Mutating a nanobody against the flagellar protein FliT

The starting design was a nanobody (VHH) modelled against a helical face of FliT from Psychromonas, possibly just one domain of that protein. All the structures here, and every gain, loss or lack of change, were estimated by computation rather than measured. Residues are numbered sequentially along each chain, without an antibody numbering scheme.

Target: MRDNALQQSYIKQVKLLTGGLQRATEHEDLDQISKYEAVIEKLLTDLAGKEIPPALRLALSKLKVQHEQTSEIITEKLNDVKSALVNLNKSKKRMGAYSQSSITNIIVKA

Starting nanobody: QVQLVESGGGLVQAGGSLRLSCAASGYTDSILLMGWYRQAPGKERELVAGIFISLGDPYYADSVKGRFTISRDNAKNTVYLQMNSLKPEDTAVYYCAARRRGSFPFDYWGQGTQVTVSS

Computed backbone of the complex, before any changes:
Amino acid sequence: MRDNALQQSYIKQVKLLTGGLQRATEHEDLDQISKYEAVIEKLLTDLAGKEIPPALRLALSKLKVQHEQTSEIITEKLNDVKSALVNLNKSKKRMGAYSQSSITNIIVKA
Amino acid sequence: QVQLVESGGGLVQAGGSLRLSCAASGYTDSILLMGWYRQAPGKERELVAGIFISLGDPYYADSVKGRFTISRDNAKNTVYLQMNSLKPEDTAVYYCAARRRGSFPFDYWGQGTQVTVSS
């Protein structure tokens, strides 16, 4: 990635998304968290296999920290939901929404 | 699949304002973000502003922050760039650009609209 305009665009995008995810996490707003994470995943897919400049790498590292913080909050809320769903029988369909997997590898290459 | 048409360019005195429009048509549901870039003669194209379509969150180049505002009208599939406090160094061809999911860097570009700021 050698285009200055493109590099600056991605840095601005990553910083914006990090702040948005932070605010959604602070408000425990699961719908907003899901929307930001979906856009973040698409951005990271776009960056996959590309050479990442130092400034963009720094911005991505901060996004990774925020994702880890968000994951901790989500895990805690998932445990609360699992406890509530035990009384409703086998409503297993939504308990795994933020379990593992597709969120844990959000940073492509740093 | 997506066509972008810019309008609103022109000649304006320093300190003045202009509003650019970019109308998108076609399969606009696939658009992740839209943005504005500009290029002055003999210079590299540079970022001006962008907006995530699903989130509504805008971002700006440092050189225009506080003076320019990007916005979206969902009903018209149009993004706007409100340019206030214009300076001669804002003189450029302004391009609307859109990115679909899974494409890099931007799939679709408008043909550009000239903005000229005189002192």
């Amino acid at each position: 990635m050698r285009d200055n305009a493109l590099q600056q665009s991605y840095i601005k995008q990553v910083k914006l998304l990090t702040g948005g995810l932070q605010r959604a996490t602070e408000h425990e707003d699961l719908d907003q968290i899901s929307k930001y994470e979906a856009v973040i995943e698409k951005l990271l897919t776009d960056l996959a296999g590309k050479e990442i400049p130092p400034a963009l790498r720094l911005a991505l590292s901060k996004l990774k920290v925020q994702h880890e913080q968000t994951s901790e909050i989500i895990t805690e809320k998932l445990n609360d939901v699992k406890s509530a769903l035990v009384n409703l029988n086998k409503s297993k369909k939504r308990m795994g929404a933020y379990s593992q997997s597709s969120i844990t590898n959000i940073i492509v290459k740093a | 699949q997506v066509q972008l048409v810019e309008s609103g360019g022109g000649l304006v005195q320093a300190g003045g304002s202009l509003r650019l429009s970019c109308a998108a048509s076609g399969y606009t549901d696939s658009i992740l973000l839209m943005g504005w870039y500009r290029q002055a003669p003999g210079k590299e194209r540079e970022l001006v502003a962008g907006i995530f379509i699903s989130l509504g969150d805008p971002y700006y180049a440092d050189s225009v922050k506080g003076r320019f505002t990007i916005s979206r009208d969902n009903a018209k599939n149009t993004v706007y760039l409100q340019m206030n406090s214009l300076k001669p160094e804002d003189t450029a061809v302004y391009y609307c650009a859109a990115r679909r999911r899974g494409s890099f860097p931007f799939d679709y570009w408008g043909q550009g609209t000239q903005v000229t700021v005189s002192s």

The binder's CDR2 lay across the target's helices, with Phe52, Leu55, Asp57 and Tyr59 covering a patch around target Gln13, Leu16, Tyr36 and Val39. Framework residues met target Ala5, Ser9 and Lys12, the last through a salt bridge from Asp62. From CDR1, Leu32 and Leu33 rested on target Lys42 and Gln13, while CDR3 reached target Tyr10, Lys42, Asp46 and Lys50. Each mutant was built on the running best and compared with it.

L32D was strongly disfavored by the calculation. The binder's Leu32 had leaned on target Lys42, and the mutant had no reliable pose. Aspartate might seem a natural partner for lysine, but a lysine also offers a long hydrocarbon stem, and that was probably what this position was using.

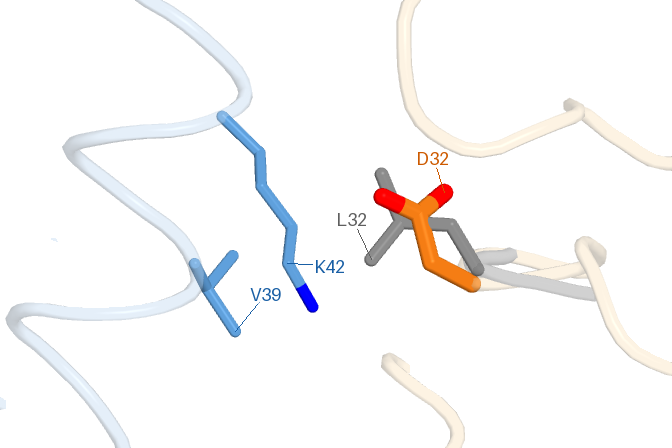
L32D beside target Val39 and Lys42, with the old side chain in gray, the new one in orange and target residues in blue. Each close-up shows one of several predicted models, with close polar atoms joined by dashes; the text follows the consensus of the predictions, so the two can differ.

L55Q brought a large predicted loss. Leu55 in CDR2 had nestled against target Lys35, Tyr36 and Val39, and with glutamine the complex could not be modelled with confidence. A polar amide is presumably costly to bury against an aromatic ring and a valine.

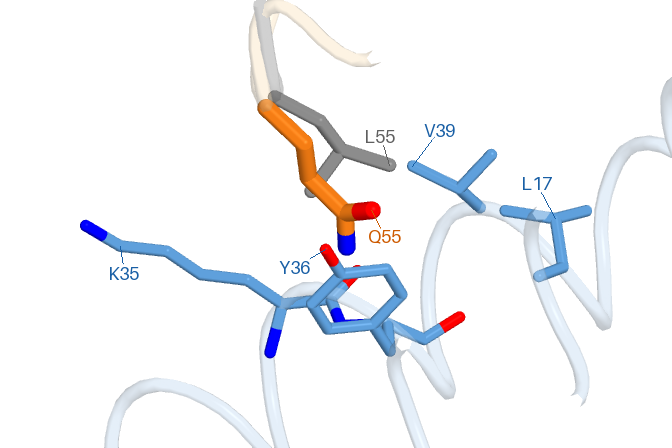
L55Q overlaid on the earlier pose, with target Leu17, Lys35, Tyr36 and Val39.

F52G/P105E ranked far lower. The binder's Phe52 had been bedded among target Gln13, Leu16, Leu17 and Val39, whereas Pro105 in CDR3 had no consistent contact. No dependable pose emerged. Removing the ring from that largely hydrophobic patch is the likelier cause, though the two mutations were not separated.

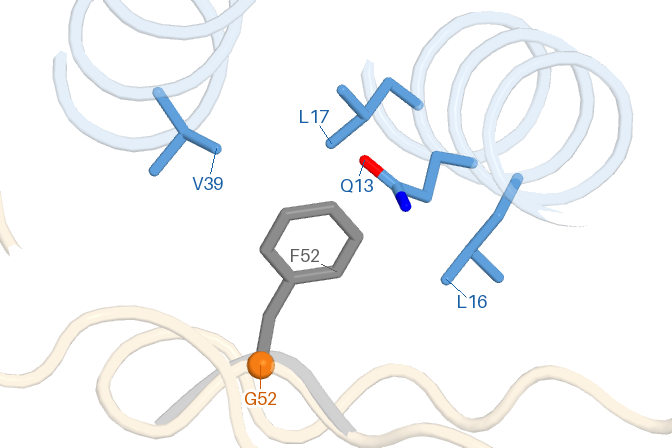
F52G overlaid on the earlier pose, with target Gln13, Leu16, Leu17 and Val39.

With P58I, predicted affinity decreased. Pro58 in CDR2 had only grazed target Leu16, yet the mutant's placement became uncertain. So slight a contact explains little; perhaps a bulky, branched side chain disturbed its neighbors Asp57 and Tyr59.

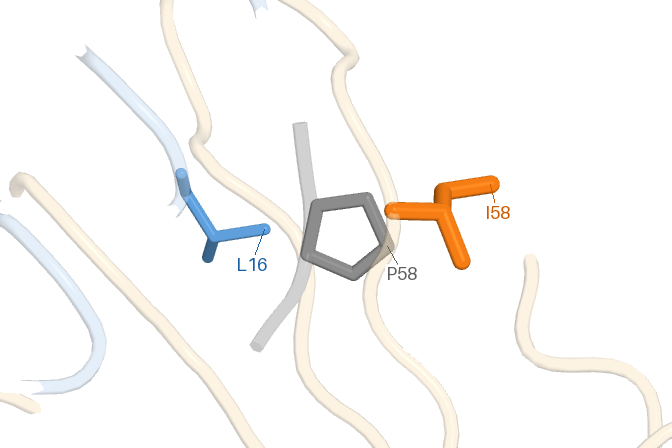
P58I near target Leu16.

R101F was predicted to be very damaging. Arg101 in CDR3 had lain against target Lys42, putting two positive charges close together. Removing that repulsion looks sensible on paper, but phenylalanine left no trustworthy pose. The arginine's flexible, water-friendly side chain may have suited this spot better than a rigid ring.

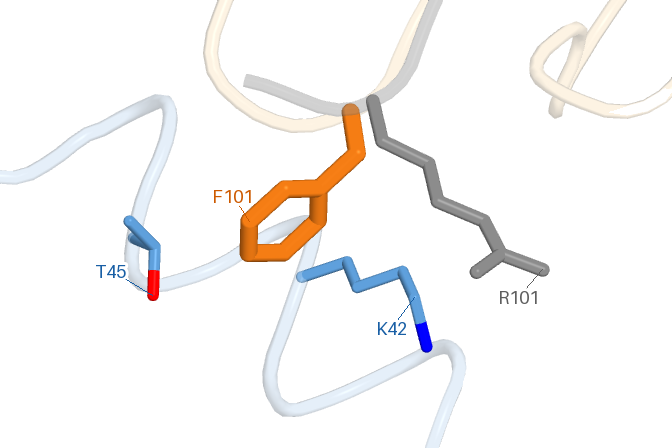
R101F overlaid on the earlier pose, with target Lys42 and Thr45.

P58A gave a large predicted gain and became the running best. Like the proline, Ala58 merely brushed target Leu16. The differences appeared on either side of it: the binder's Asp57 now packed against target Tyr36, and Tyr59 gained a hydrogen bond to target Ser9. Given the isoleucine result, a plausible reading is that the strand settled better when freed from proline without taking on extra bulk.

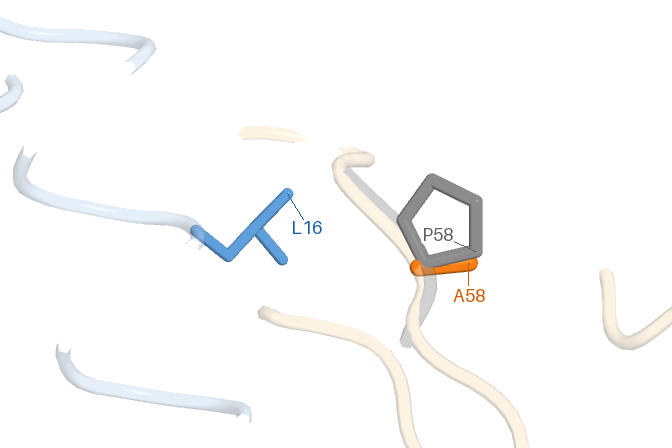
P58A near target Leu16.

D107R ranked far below the new running best. Asp107 in CDR3 had only a marginal contact with target Leu6, and the mutant could not be placed reliably. That contact does not account for the loss, although reversing a charge at the base of an arginine-rich loop could have altered its shape.

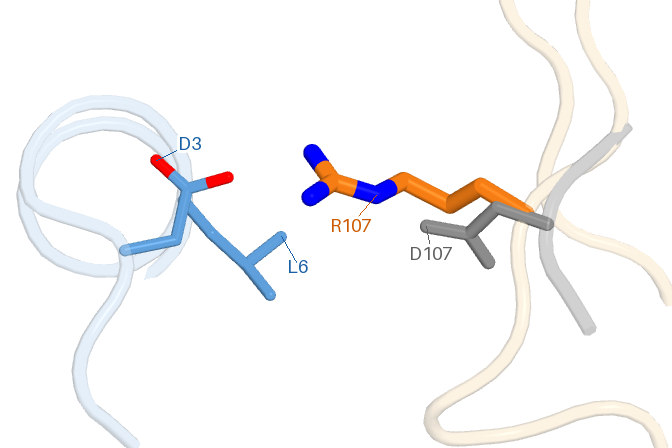
D107R overlaid on the earlier pose, with target Asp3 and Leu6.

L32M/A58F was disfavored by the calculation. In the running best, the binder's Leu32 touched both Val39 and Lys42 of the target, while methionine kept only Lys42. Phe58 still just skimmed target Leu16, and framework Leu47 lost its contact with target Lys12. Thinner packing at position 32 or added bulk at 58 could each have been responsible.

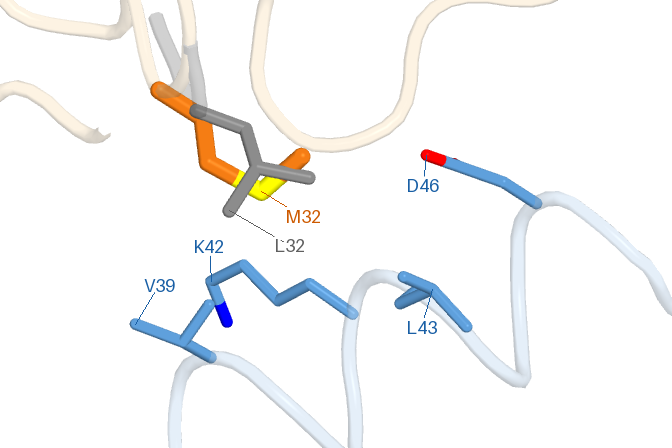
L32M with target Val39, Lys42, Leu43 and Asp46.

Predicted affinity fell sharply with D57P. The binder's Asp57 had packed against target Leu16 and Tyr36 and hydrogen-bonded to the tyrosine. The mutant had no well-defined pose. Proline cannot offer that side-chain hydrogen bond and also restricts the backbone, so it may have hurt in both ways.

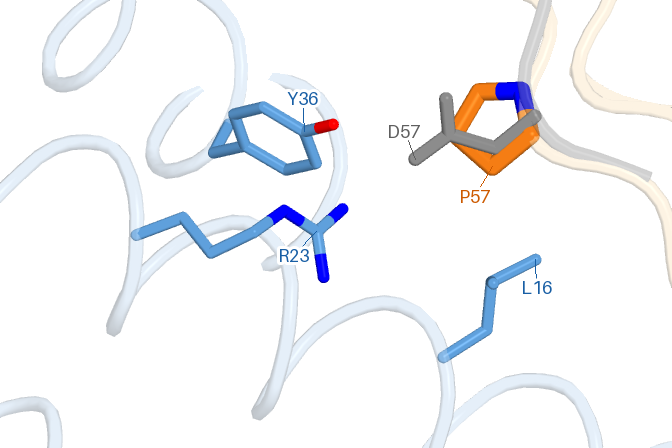
D57P overlaid on the earlier pose, with target Leu16, Arg23 and Tyr36.

R100Y/S103A was predicted to be advantageous, and both mutations were carried forward. Neither arginine nor tyrosine at binder position 100 made lasting contact with the target, and Ala103 gave up the serine's faint touch on target Asp46. The contacts do not explain this gain. A change in CDR3 shape or charge is possible, and neither mutation can be credited alone.

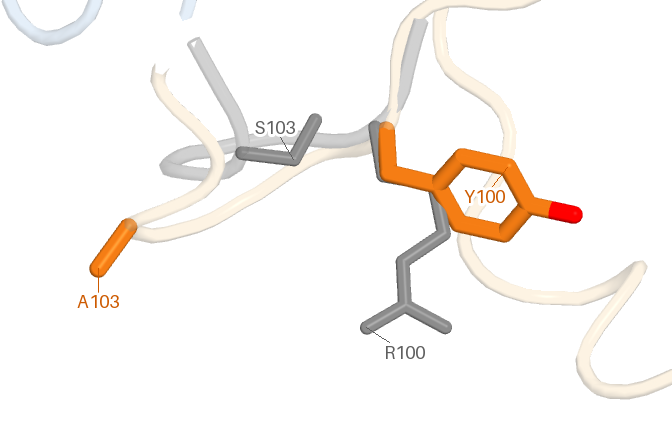
R100Y and S103A, with the old binder overlaid on the new pose and no target residue near enough to draw.

F52Y/Y59P produced a large predicted loss. Besides Phe52 in its hydrophobic patch, this altered the binder's Tyr59, which had hydrogen-bonded to target Ser9 and Gln13 and lain against Lys12, Gln13 and Leu16. No convincing pose remained. Proline would remove the tyrosine's ring and hydroxyl, while Tyr52 might force a hydroxyl into greasy surroundings; their separate costs are unknown.

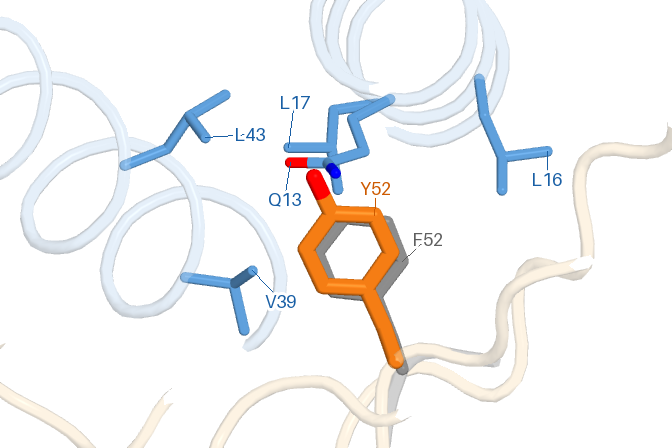
F52Y overlaid on the earlier pose, with target Gln13, Leu16, Leu17, Val39 and Leu43.

Y59N/G102Y was heavily disfavored, and its binding pose was unresolved. Asparagine can form hydrogen bonds, but it probably lacked the reach and flat surface that the binder's Tyr59 had used along the target helix. Gly102 in CDR3 had been at the very edge of target Lys42, and a tyrosine there could also have crowded the interface or strained the loop.

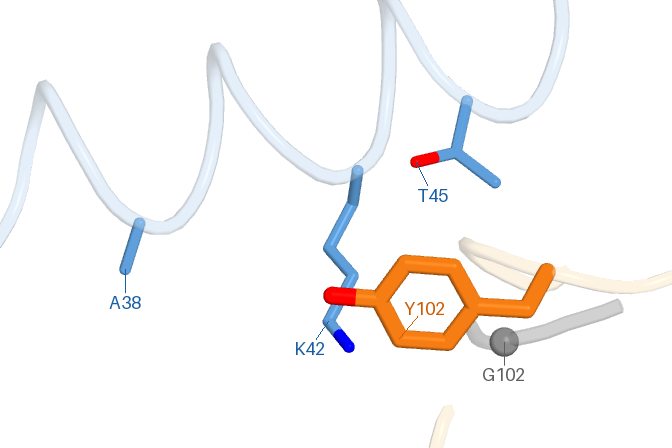
G102Y overlaid on the earlier pose, with target Ala38, Lys42 and Thr45.

P105L ranked lower. Neither proline nor leucine at this CDR3 position held a contact with the target, but framework Tyr37 lost its packing against target Ser9. The effect seems indirect, with the proline perhaps holding CDR3 in a shape that let the framework seat properly.

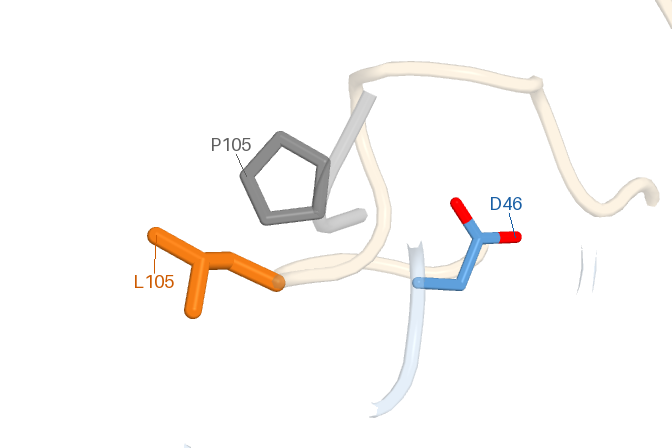
P105L with target Asp46.

A58D/F104Y also decreased predicted affinity. The binder's Asp58 touched target Leu16 as lightly as alanine had, and Tyr104 lost what little contact the phenylalanine still made with target Asp46. These small shifts offer no clear explanation, and either mutation might have been the cause.

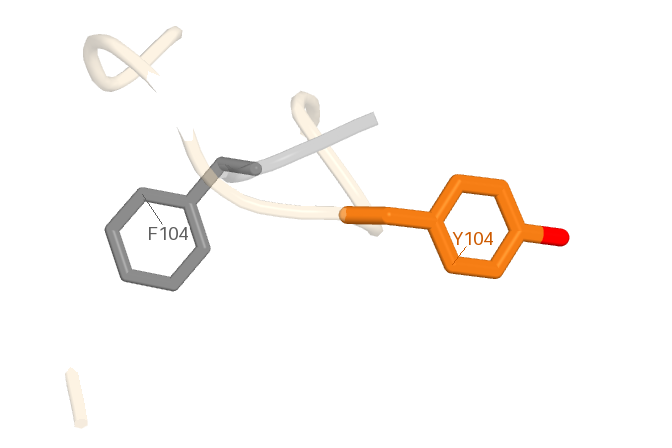
F104Y, with no target residue near enough to draw.

L32W was favored by the calculation and became the running best. The binder's Leu32 had by then been resting on target Lys42 alone, whereas tryptophan spread across Val39, Lys42, Leu43 and Asp46. Its broad ring apparently covered nonpolar surface that leucine could not reach. That fits the poor showing of aspartate here, and the lack of extra reach with methionine.

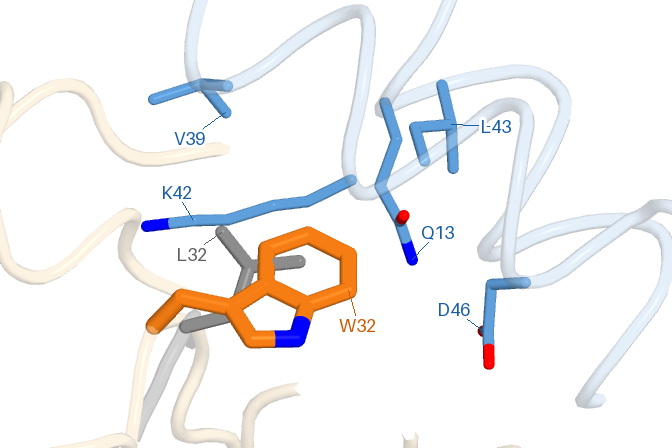
L32W with target Gln13, Val39, Lys42, Leu43 and Asp46.

R99V was predicted to be severely damaging. In the running best, Arg99 of CDR3 lay against target Tyr10 and formed a salt bridge with target Asp46. Valine kept neither interaction, and the binder's Trp32 also lost touch with Asp46. Both the length and the charge of arginine appear to have mattered.

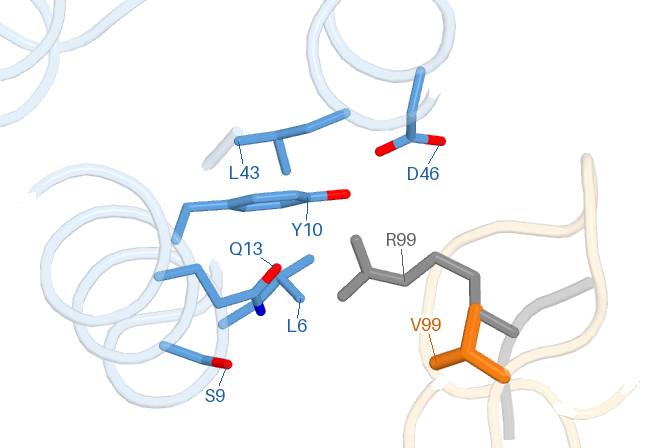
R99V with target Leu6, Ser9, Tyr10, Gln13, Leu43 and Asp46.

The best design overall was L32W/P58A/R100Y/S103A, which ranked far higher than the start and had a confidently modelled interface.

Final nanobody: QVQLVESGGGLVQAGGSLRLSCAASGYTDSIWLMGWYRQAPGKERELVAGIFISLGDAYYADSVKGRFTISRDNAKNTVYLQMNSLKPEDTAVYYCAARYRGAFPFDYWGQGTQVTVSS

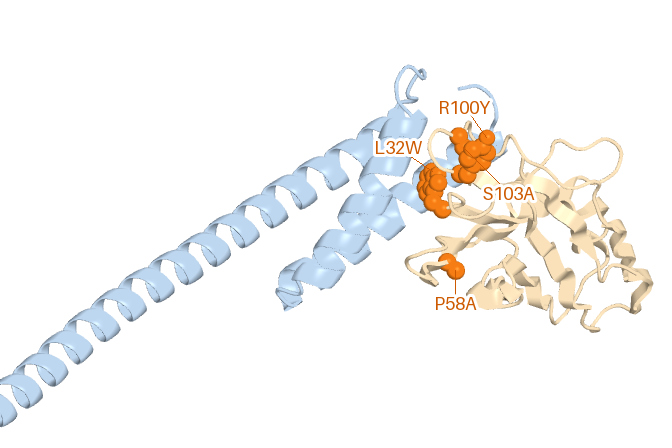
The final complex, with the target in pale blue, the binder in pale orange and the mutated side chains as orange spheres.

For this face of FliT, the predictions favor hydrophobic cover backed by well-placed polar groups. On the binder, that means a broad aromatic at 32 over target Val39, Lys42 and Leu43, with Phe52 and Leu55 on the patch around target Leu17, Tyr36 and Val39. Asp57 suits target Tyr36, Tyr59 suits target Ser9 and Gln13, and a long, positive side chain at 99 reaches target Asp46. The evidence for Phe52 and Tyr59 rests on contacts and double mutants. The framework adds Tyr37 at target Ser9, plus salt bridges from Arg45 to target Asp3 and from Asp62 to target Lys12, none of them tested by mutation.

Around those contacts, the calculations prefer a small alanine at binder position 58, the Tyr100/Ala103 pair, and leaving Arg101, Pro105 and Asp107 in place. They argue against aspartate at 32, glutamine at 55, proline at 57 and bulk at 58, and against assuming that a residue with little target contact is free to change.